Fitting an antibody to a mixed surface on a Branchiostoma N-acetyltransferase domain

This site asks a binder to do several kinds of chemistry at once. Aromatic and aliphatic side chains lie among charged residues and loop backbone groups, so covering the greasy parts risks burying a polar atom without a partner. The target is an N-acetyltransferase domain-containing protein from Branchiostoma, possibly just one domain of it, and the binder is an antibody Fv. All structures and binding effects here are computed, not measured.

Target sequence: MQASNVPQLIIREVERNNRNRRTFVQVSRDTCGENFSPGEDNRIFFGYQHTHPHEQPHTKQPIAVASVLPALPEDTHPSSNFRSRHYHMLTFLFVKRDFQQMGYGRHMTEHVQRVMTSSLPRPIRVQSAAKAVHFFEKLGYTAVGEPIECVCAGTFLFRTLQNMEKQVSS

Starting Fv: VH: QVQLQQPGSELVRPGASVKLSCKASGYDLFLNEAHWVKQRPGQGLEWIGNILKNFNFTNYNEKFKRKATLTVDTSSNTAYMELSSLTSEDSAVYFCTVNAFKYWGQGTSVTVSS VL: DVVMTQTPLSLPVSLGDQASISCRSSQSLLGSDGNTYLHWYLQKPGQSPKLLIYKASNRVSGVPDRFSGSGSGTDFTLKISRVEAEDLGVYFCSQTLFREVTFGGGTKLEIK

In silico complex, binder last:
């Protein structure tokens, strides 16, 4: 890639606290209209545009957020049980509506994958909404089993969920 | 084979709270949603809400927003519903149900007696 | 909220009769994915509801062929071609298209 054309996203892992939870929810609401928040044991990542050499990214609102439930080191065996704690689980990925289709979702996902697999080299799983399946396929995720029907909140974002997995060796 | 195990009955006093359990087997409550449904004696079915633990998401019927609280304990694979400030209107059978209403618990009969 | 209206409230039959139960929704149940989110249940006395038909016309595995669901948009029908004793009970429809799931009031299928 040309250095001048690379999307600039500064990604920080943040603490789970009320301020950061509210920020996460705001990005979720902007993206899909629902107030999703990360789970208790999830690690949380904020992505910031870095377009101003003299501004610190932490003084702006993030344009992307992600959360992941880490694999447990003691769960050493692969499992067909999709919930197995042998695997990392990417639980949320949101990019603000005005910043979509600019490569930020890919950058955030690849960063989180590098962080999680470098600490514990296990595959990563996701339950993908139907409209995001192709996005994850382009990132090397493959479907696991049949889609699951879901009666989630009054949006159509989650009518079905597709379990997907990416191996660590990519 | 999916099974949902609920206690048979609960006798409670007005103004108290009760926490109803729904233990799942053959069905992972972290990855999949669970629903709760109320049925008063001789009457129809009222949907209370659902929970999807993986997304830290709950959705409630407006009538039950200030009445019911849904949680899931993933370590025990058990869904819970807490009902607060109980009145005689809360006397009913309460079902848990999963997999788009395909599998149902046998229901817990809650009796609120003054 | 989407209102689900069932008729009749009570349906007396003789064994072997055909039975027909109506469910009407206050809004279309056709989703943007082309599926119709209307479902039918049977509840026998002292038991939990049992899903019979999902998405208007699909029988759950193990449900006898004498049960059939039809309809679209806002008007739906459950038919039982030859009523048997195990078919007696209360039938409910439901919708799952909208944010709040709603059920019909029920139709009691009983012996004359």
């Amino acid at each position: 890639m040309q250095a001048s054309n690379v999307p600039q996203l500064i990604i920080r892992e943040v603490e789970r606290n009320n301020r950061n939870r509210r920020t996460f929810v705001q990005v979720s609401r902007d993206t899909c209209g629902e107030n999703f928040s990360p789970g208790e044991d999830n690690r949380i990542f904020f992505g910031y545009q870095h377009t101003h050499p003299h501004e610190q990214p932490h003084t702006k609102q993030p344009i992307a957020v992600a959360s992941v439930l880490p694999a447990l080191p003691e769960d050493t065996h692969p499992s067909s049980n999709f919930r197995s704690r042998h695997y990392h689980m990417l639980t949320f990925l949101f990019v603000k509506r005005d910043f979509q289709q600019m490569g930020y979702g890919r950058h955030m996902t690849e960063h989180v994958q590098r962080v999680m697999t470098s600490s514990l080299p296990r595959p990563i799983r996701v339950q993908s909404a139907a409209k995001a399946v192709h996005f994850f396929e382009k990132l090397g995720y493959t479907a696991v089993g049949e889609p699951i029907e879901c009666v989630c909140a009054g949006t159509f974002l989650f009518r079905t969920l597709q379990n997907m997995e990416k191996q660590v060796s990519s | 084979q999916v099974q949902l195990q609920q206690p048979g009955s609960e006798l409670v006093r007005p103004g108290a709270s009760v926490k109803l359990s729904c233990k799942a087997s053959g069905y992972d409550l972290f990855l999949n949603e669970a629903h709760w449904v109320k049925q008063r004696p001789g009457q129809g079915l009222e949907w209370i809400g659902n929970i999807l633990k993986n997304f830290n998401f709950t959705n409630y019927n407006e009538k039950f927003k200030r009445k019911a609280t849904l949680t899931v304990d993933t370590s025990s694979n058990t869904a819970y519903m807490e009902l607060s400030s109980l009145t005689s209107e809360d006397s009913a059978v309460y079902f848990c149900t999963v997999n788009a209403f395909k599998y149902w618990g046998q229901g817990t009969s809650v009796t609120v007696s003054s | 909220d989407v209102v689900m209206t069932q008729t009749p409230l009570s349906l007396p039959v003789s064994l072997g009769d055909q039975a027909s139960i109506s469910c009407r929704s206050s809004q279309s149940l056709l989703g943007s994915d082309g599926n119709t989110y209307l479902h039918w249940y049977l509840q026998k006395p002292g038991q939990s509801p049992k899903l019979l038909i999902y998405k208007a016309s699909n029988r759950v595995s193990g449900v006898p062929d004498r049960f059939s669901g039809s309809g679209s948009g806002t008007d739906f029908t459950l038919k039982i071609s030859r009523v048997e004793a195990e078919d007696l009970g209360v039938y409910f429809c439901s919708q799952t298209l909208f944010r709040e799931v709603t059920f019909g009031g029920g139709t009691k299928l009983e012996i004359k």

H: and L: mark the binder's heavy and light chains, and residues without a prefix belong to the target. Numbering is sequential along each chain, not an antibody scheme. Each candidate is compared with the parent sequence, meaning the best design so far.

At the start, CDR-H1 lies against F82 and R83, while CDR-H2 reaches Q127, S37 and a hydrophobic patch of F36, F92, F158 and L161. Both chains touch V151, and the light chain also meets F156, R159, E34 and E149.

The first candidate, H:N56T in CDR-H2, is predicted to impair binding. The asparagine hydrogen bonds to S37, whereas threonine only grazes S37 and G39, and neighboring H:F57 loses contact with A153. Threonine is polar too, but its hydroxyl sits closer to the backbone and probably cannot reach where the amide does.

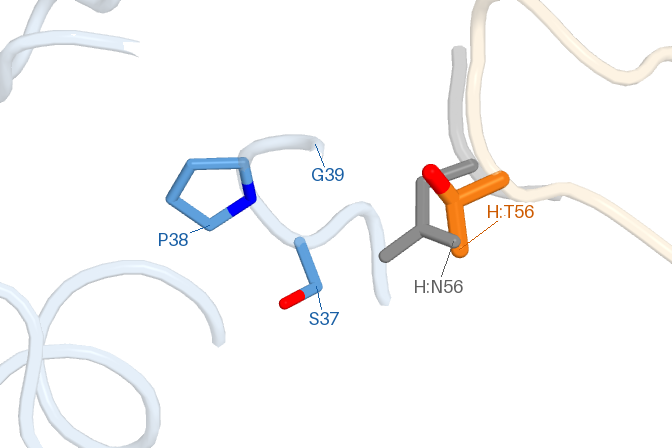
H:N56T beside target S37, P38 and G39, with the old side chain in gray, the new one in orange and target residues in blue. Only one of the repeated predictions is pictured each time, with dashes for its possible hydrogen bonds; the discussion ignores those that don't recur across predictions.

For L:Y37T in CDR-L1 together with L:L97F in CDR-L3, the predicted effect is negative. In the parent, the tyrosine rests against R159 and the leucine against F156. The candidate cannot be placed reliably on the target, so there are no new contacts to interpret, and neither mutation can be singled out.

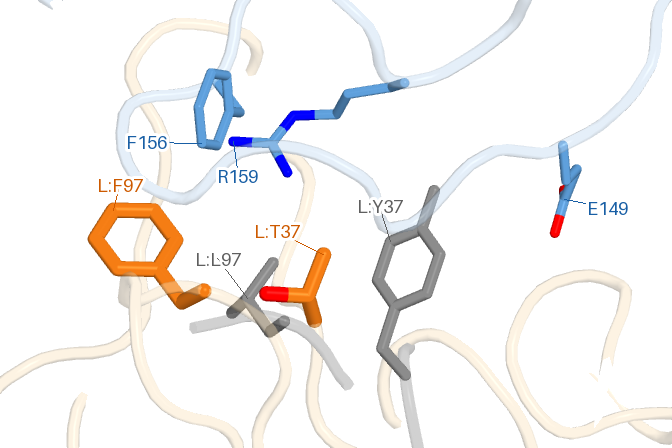
L:Y37T and L:L97F, shown with target E149, F156 and R159.

Pairing H:N54L with H:F55K in CDR-H2 is predicted to improve binding. H:L54 trades the asparagine's hydrogen bond to Q127 for packing against M89 and Q127. H:K55 keeps the phenylalanine's contacts with F92 and F158, gives up F36 and L161, and hydrogen bonds to the backbone of T91 and Q127. Lysine may suit this spot because its methylenes can lie along aromatic rings while its amine reaches polar groups.

Elsewhere, H:N56 settles against P38 and G39 and L:Y37 picks up F156, while H:L31 stops packing against Q127. The credit cannot be divided between the mutations, and both enter the parent sequence.

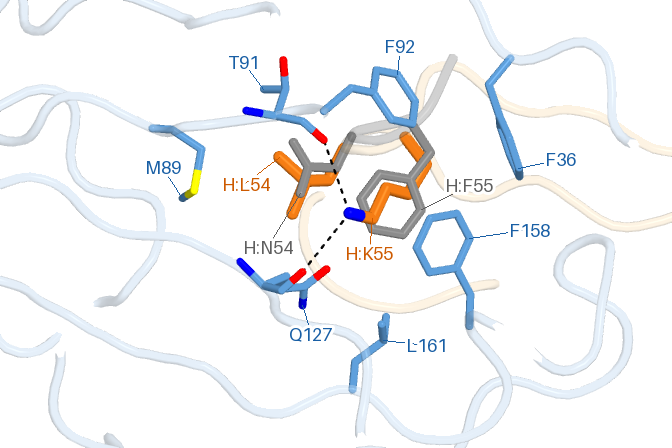
H:N54L and H:F55K among target F36, M89, T91, F92, Q127, F158 and L161.

L:T96S in CDR-L3 leaves predicted binding essentially unchanged. Removing the methyl group costs the packing against V151, but the hydrogen bond to R159 survives, since it comes from the binder's main chain. Framework residue H:T74 also gains contact with R83. The methyl seems dispensable, though the parent keeps its threonine.

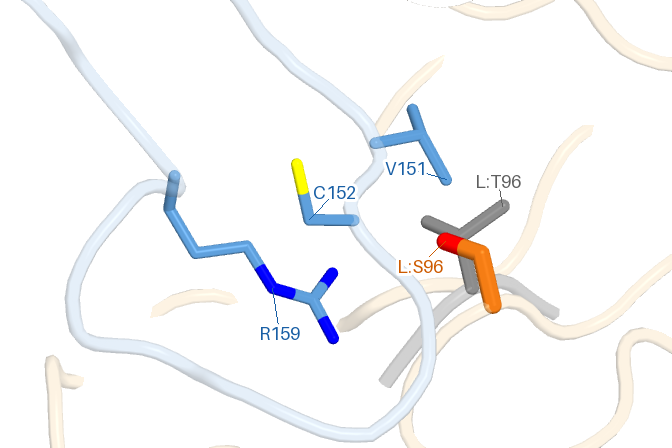
L:T96S near target V151, C152 and R159.

With H:L52F, also in CDR-H2, the predicted effect is positive. Leucine only brushes C150 and L161, whereas phenylalanine packs against both and against C152, plausibly filling underused hydrophobic space. H:L54 shifts from M89 to T91, and H:K55 loses its hydrogen bonds to the target backbone, so those are evidently not essential to a favorable prediction. H:F52 is carried forward.

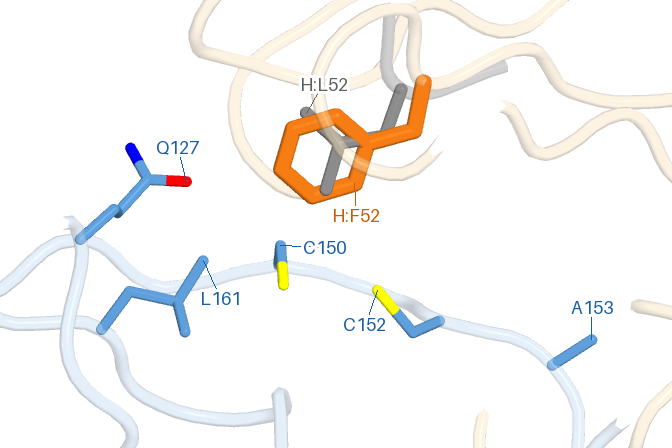
H:L52F with target Q127, C150, C152, A153 and L161.

H:K55Y is predicted to impair binding. In the current parent, the lysine lies against F36, F92 and F158. Tyrosine keeps F92, adds T91 and hydrogen bonds to Q127, but leaves F36 and F158. H:E33 gains a hydrogen bond to the C152 backbone, while L:D33, L:Y37 and L:L97 all lose F156. The rigid ring may shift how the Fv sits, at a cost the new bonds do not repay.

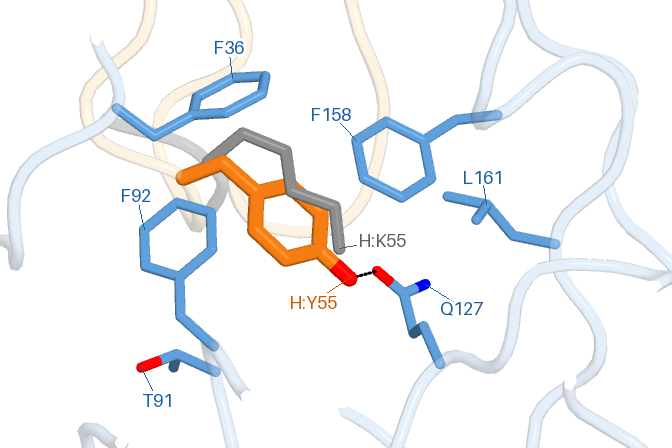
H:K55Y surrounded by target F36, T91, F92, Q127, F158 and L161.

In CDR-H1, H:L31W has a strongly negative predicted effect. Leucine nestles against F82 and R83, while tryptophan leaves both for M89, and H:F30 loses R83 as well. The main-chain hydrogen bond to Q127 remains. The likely explanation is that the indole is too large for the leucine's place and disturbs the packing around R83.

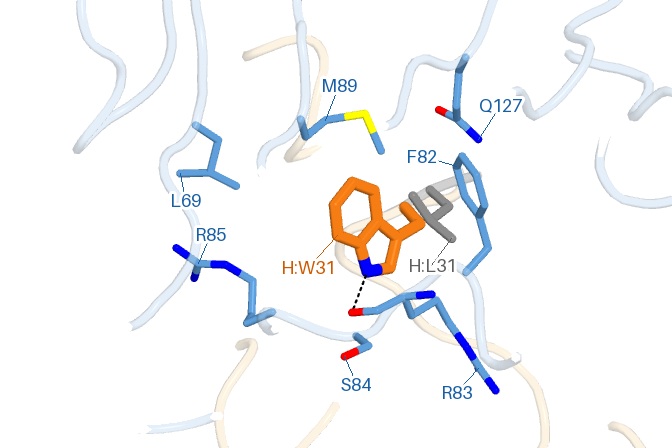
H:L31W with target L69, F82, R83, M89 and Q127.

Predicted binding stays about level with L:R99N in CDR-L3. The salt bridge to E34 disappears, and asparagine makes only glancing contact with A153 and G154. H:E33 gains a hydrogen bond to the C152 backbone, while those from H:N50 to the V151 backbone and H:N56 to S37 are lost. The salt bridge may be worth little on balance, as is common when water competes for both charges. The parent retains arginine.

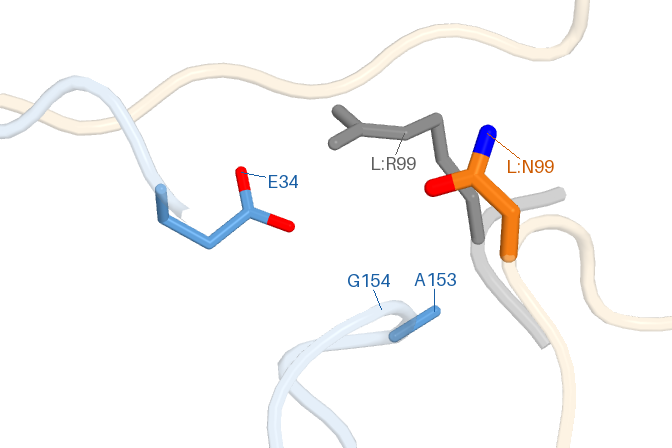
L:R99N near target E34, A153 and G154.

H:N56I is predicted to impair binding severely. In this parent, the asparagine hydrogen bonds to S37 and to the backbone of S37 and P38, besides packing against P38 and G39. Isoleucine preserves only the packing, and a regained bond from H:K55 to the Q127 backbone does not compensate. Together with the threonine result, this suggests that the loop needs a well-placed amide. Both replacements are also beta-branched, which may strain the binder's backbone.

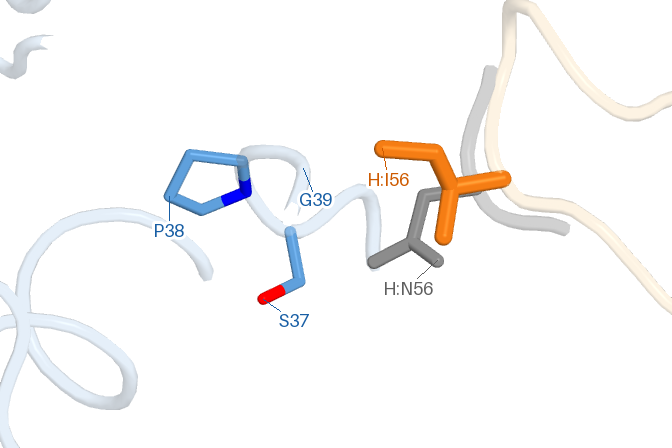
H:N56I against target S37, P38 and G39.

The predicted effect of H:K55W is large and negative. Tryptophan keeps the lysine's contacts with F36, F92 and F158 and adds C152 and L161, and H:E33 also engages C152. However, L:D33 and L:Y37 come away from F156, as they do with tyrosine. Richer local packing may come at the expense of fit elsewhere, or the lysine's charge may matter in a way the contacts do not reveal.

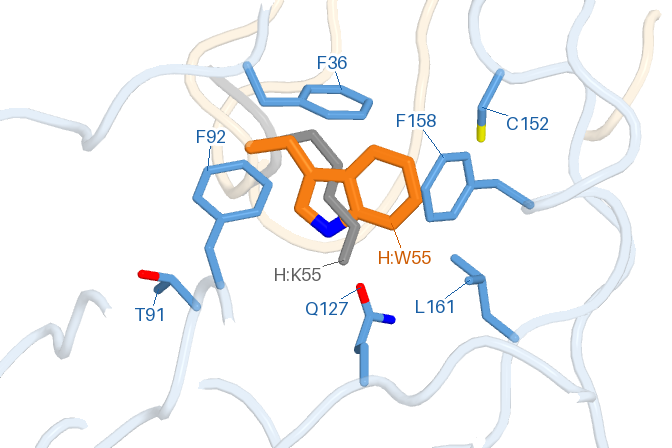
H:K55W among target F36, F92, C152, F158 and L161.

H:F57W in CDR-H2 is predicted to be roughly neutral. The larger ring keeps F36 and exchanges A153 for E34, C152 and T155. H:E33 gains contacts with C152, but H:N50 loses its hydrogen bond to the V151 backbone and H:L54 leaves T91. There appears to be room for either aromatic, with gains and losses canceling, and phenylalanine stays.

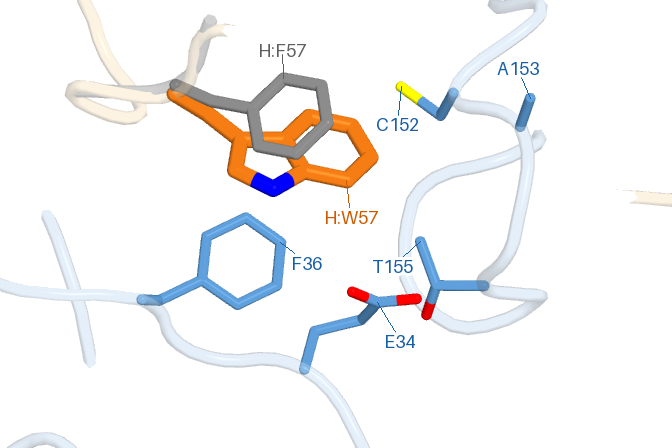
H:F57W with target E34, F36, C152, A153 and T155.

Combining H:D28E in CDR-H1 with L:K55R in CDR-L2 is predicted to impair binding. Both preserve charge, but their geometry differs. The arginine maintains the salt bridge to E149, while the longer glutamate loses the aspartate's packing and salt bridge with R83 and only skims N81 and R83. H:E33 again bonds to the C152 backbone. The lost R83 pairing is a plausible cause, though neither mutation is tested alone.

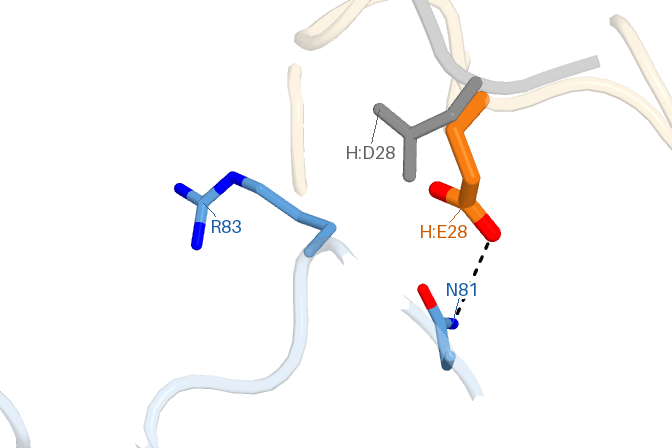
H:D28E, shown with target N81 and R83.

H:L54W with the CDR-L1 mutation L:D33I gives a strongly negative predicted effect. In the parent, H:L54 packs against T91 and Q127, and L:D33 against F156. No trustworthy binding pose emerges for the candidate, so the contacts cannot explain the result or assign it to either mutation.

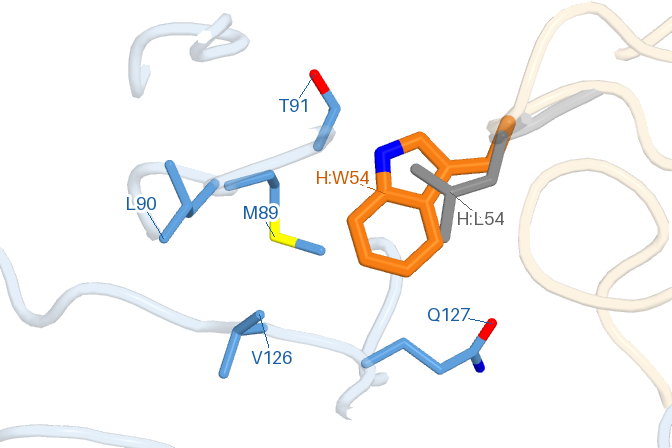
H:L54W beside target M89, T91, V126 and Q127.

A large impairment of binding is predicted for H:K55V combined with L:R99Y. Valine touches the same F36, F92 and F158 as lysine, and tyrosine replaces the E34 salt bridge with packing against A153. Once more, L:D33 and L:Y37 lose F156. The other H:K55 replacements and the neutral L:R99N cast suspicion on the valine, but the tyrosine could contribute. Since valine is small, bulk alone would not explain the pattern at this position.

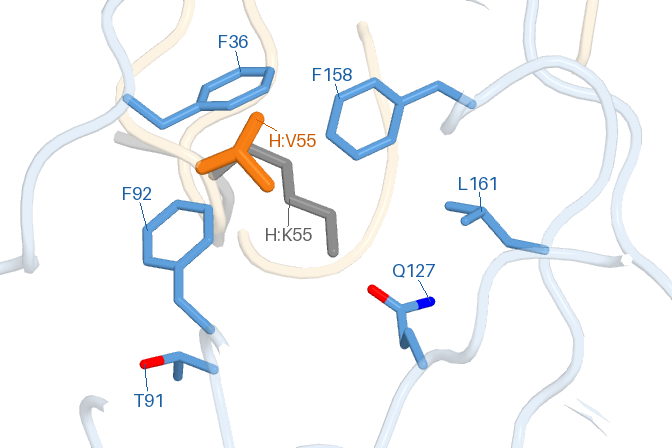
H:K55V with target F36, F92, Q127, F158 and L161.

H:A100P in CDR-H3 is predicted to improve binding. Alanine scarcely reaches V151, whereas the proline ring packs against E149, C150 and V151, and H:F57 gains C152. H:N50 loses its hydrogen bond to the V151 backbone, and H:N56 loses one to S37 while retaining those to the backbone of S37 and P38. Proline probably fills a gap and may also stiffen the binder's loop. It joins the parent sequence.

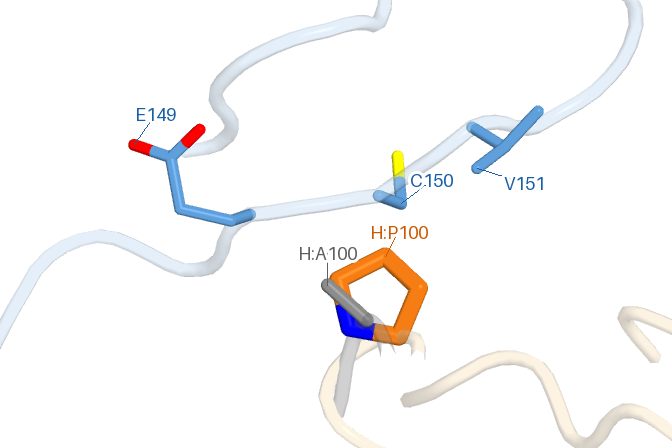
H:A100P against target E149, C150 and V151.

The best design overall thus carries H:L52F, H:N54L, H:F55K and H:A100P. It is predicted to bind far better than the starting Fv, and its interface is modelled with confidence.

Final Fv: VH: QVQLQQPGSELVRPGASVKLSCKASGYDLFLNEAHWVKQRPGQGLEWIGNIFKLKNFTNYNEKFKRKATLTVDTSSNTAYMELSSLTSEDSAVYFCTVNPFKYWGQGTSVTVSS VL: DVVMTQTPLSLPVSLGDQASISCRSSQSLLGSDGNTYLHWYLQKPGQSPKLLIYKASNRVSGVPDRFSGSGSGTDFTLKISRVEAEDLGVYFCSQTLFREVTFGGGTKLEIK

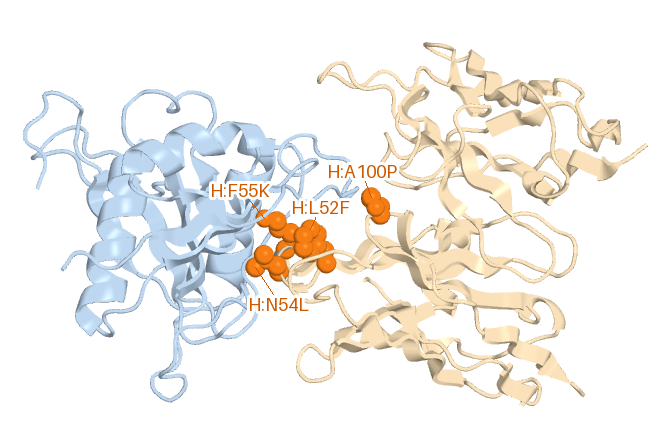
The final complex, with the target in pale blue, the binder in pale orange and side chains that differ from the start as orange spheres.

For this target, the predictions favor close nonpolar packing around C150, V151 and L161, supplied by phenylalanine at H:52 and proline at H:100, with H:E33 and H:N50 bonding to the nearby target backbone. They favor leucine at H:54 paired with a flexible, charged lysine at H:55 over F36, F92 and F158, an asparagine at H:56 for the S37 to G39 loop, and a modest leucine at H:31 against F82 and R83. The H:D28 salt bridge to R83 and the light chain's contacts with F156 and R159 also look worth preserving.

There is predicted latitude for serine at L:96, asparagine at L:99 and tryptophan at H:57. The changes to avoid are tryptophan at H:31, tyrosine or tryptophan in place of H:K55, and threonine or isoleucine at H:56. Tryptophan at H:54 and valine at H:55 are suspect too, though each appears only alongside another mutation.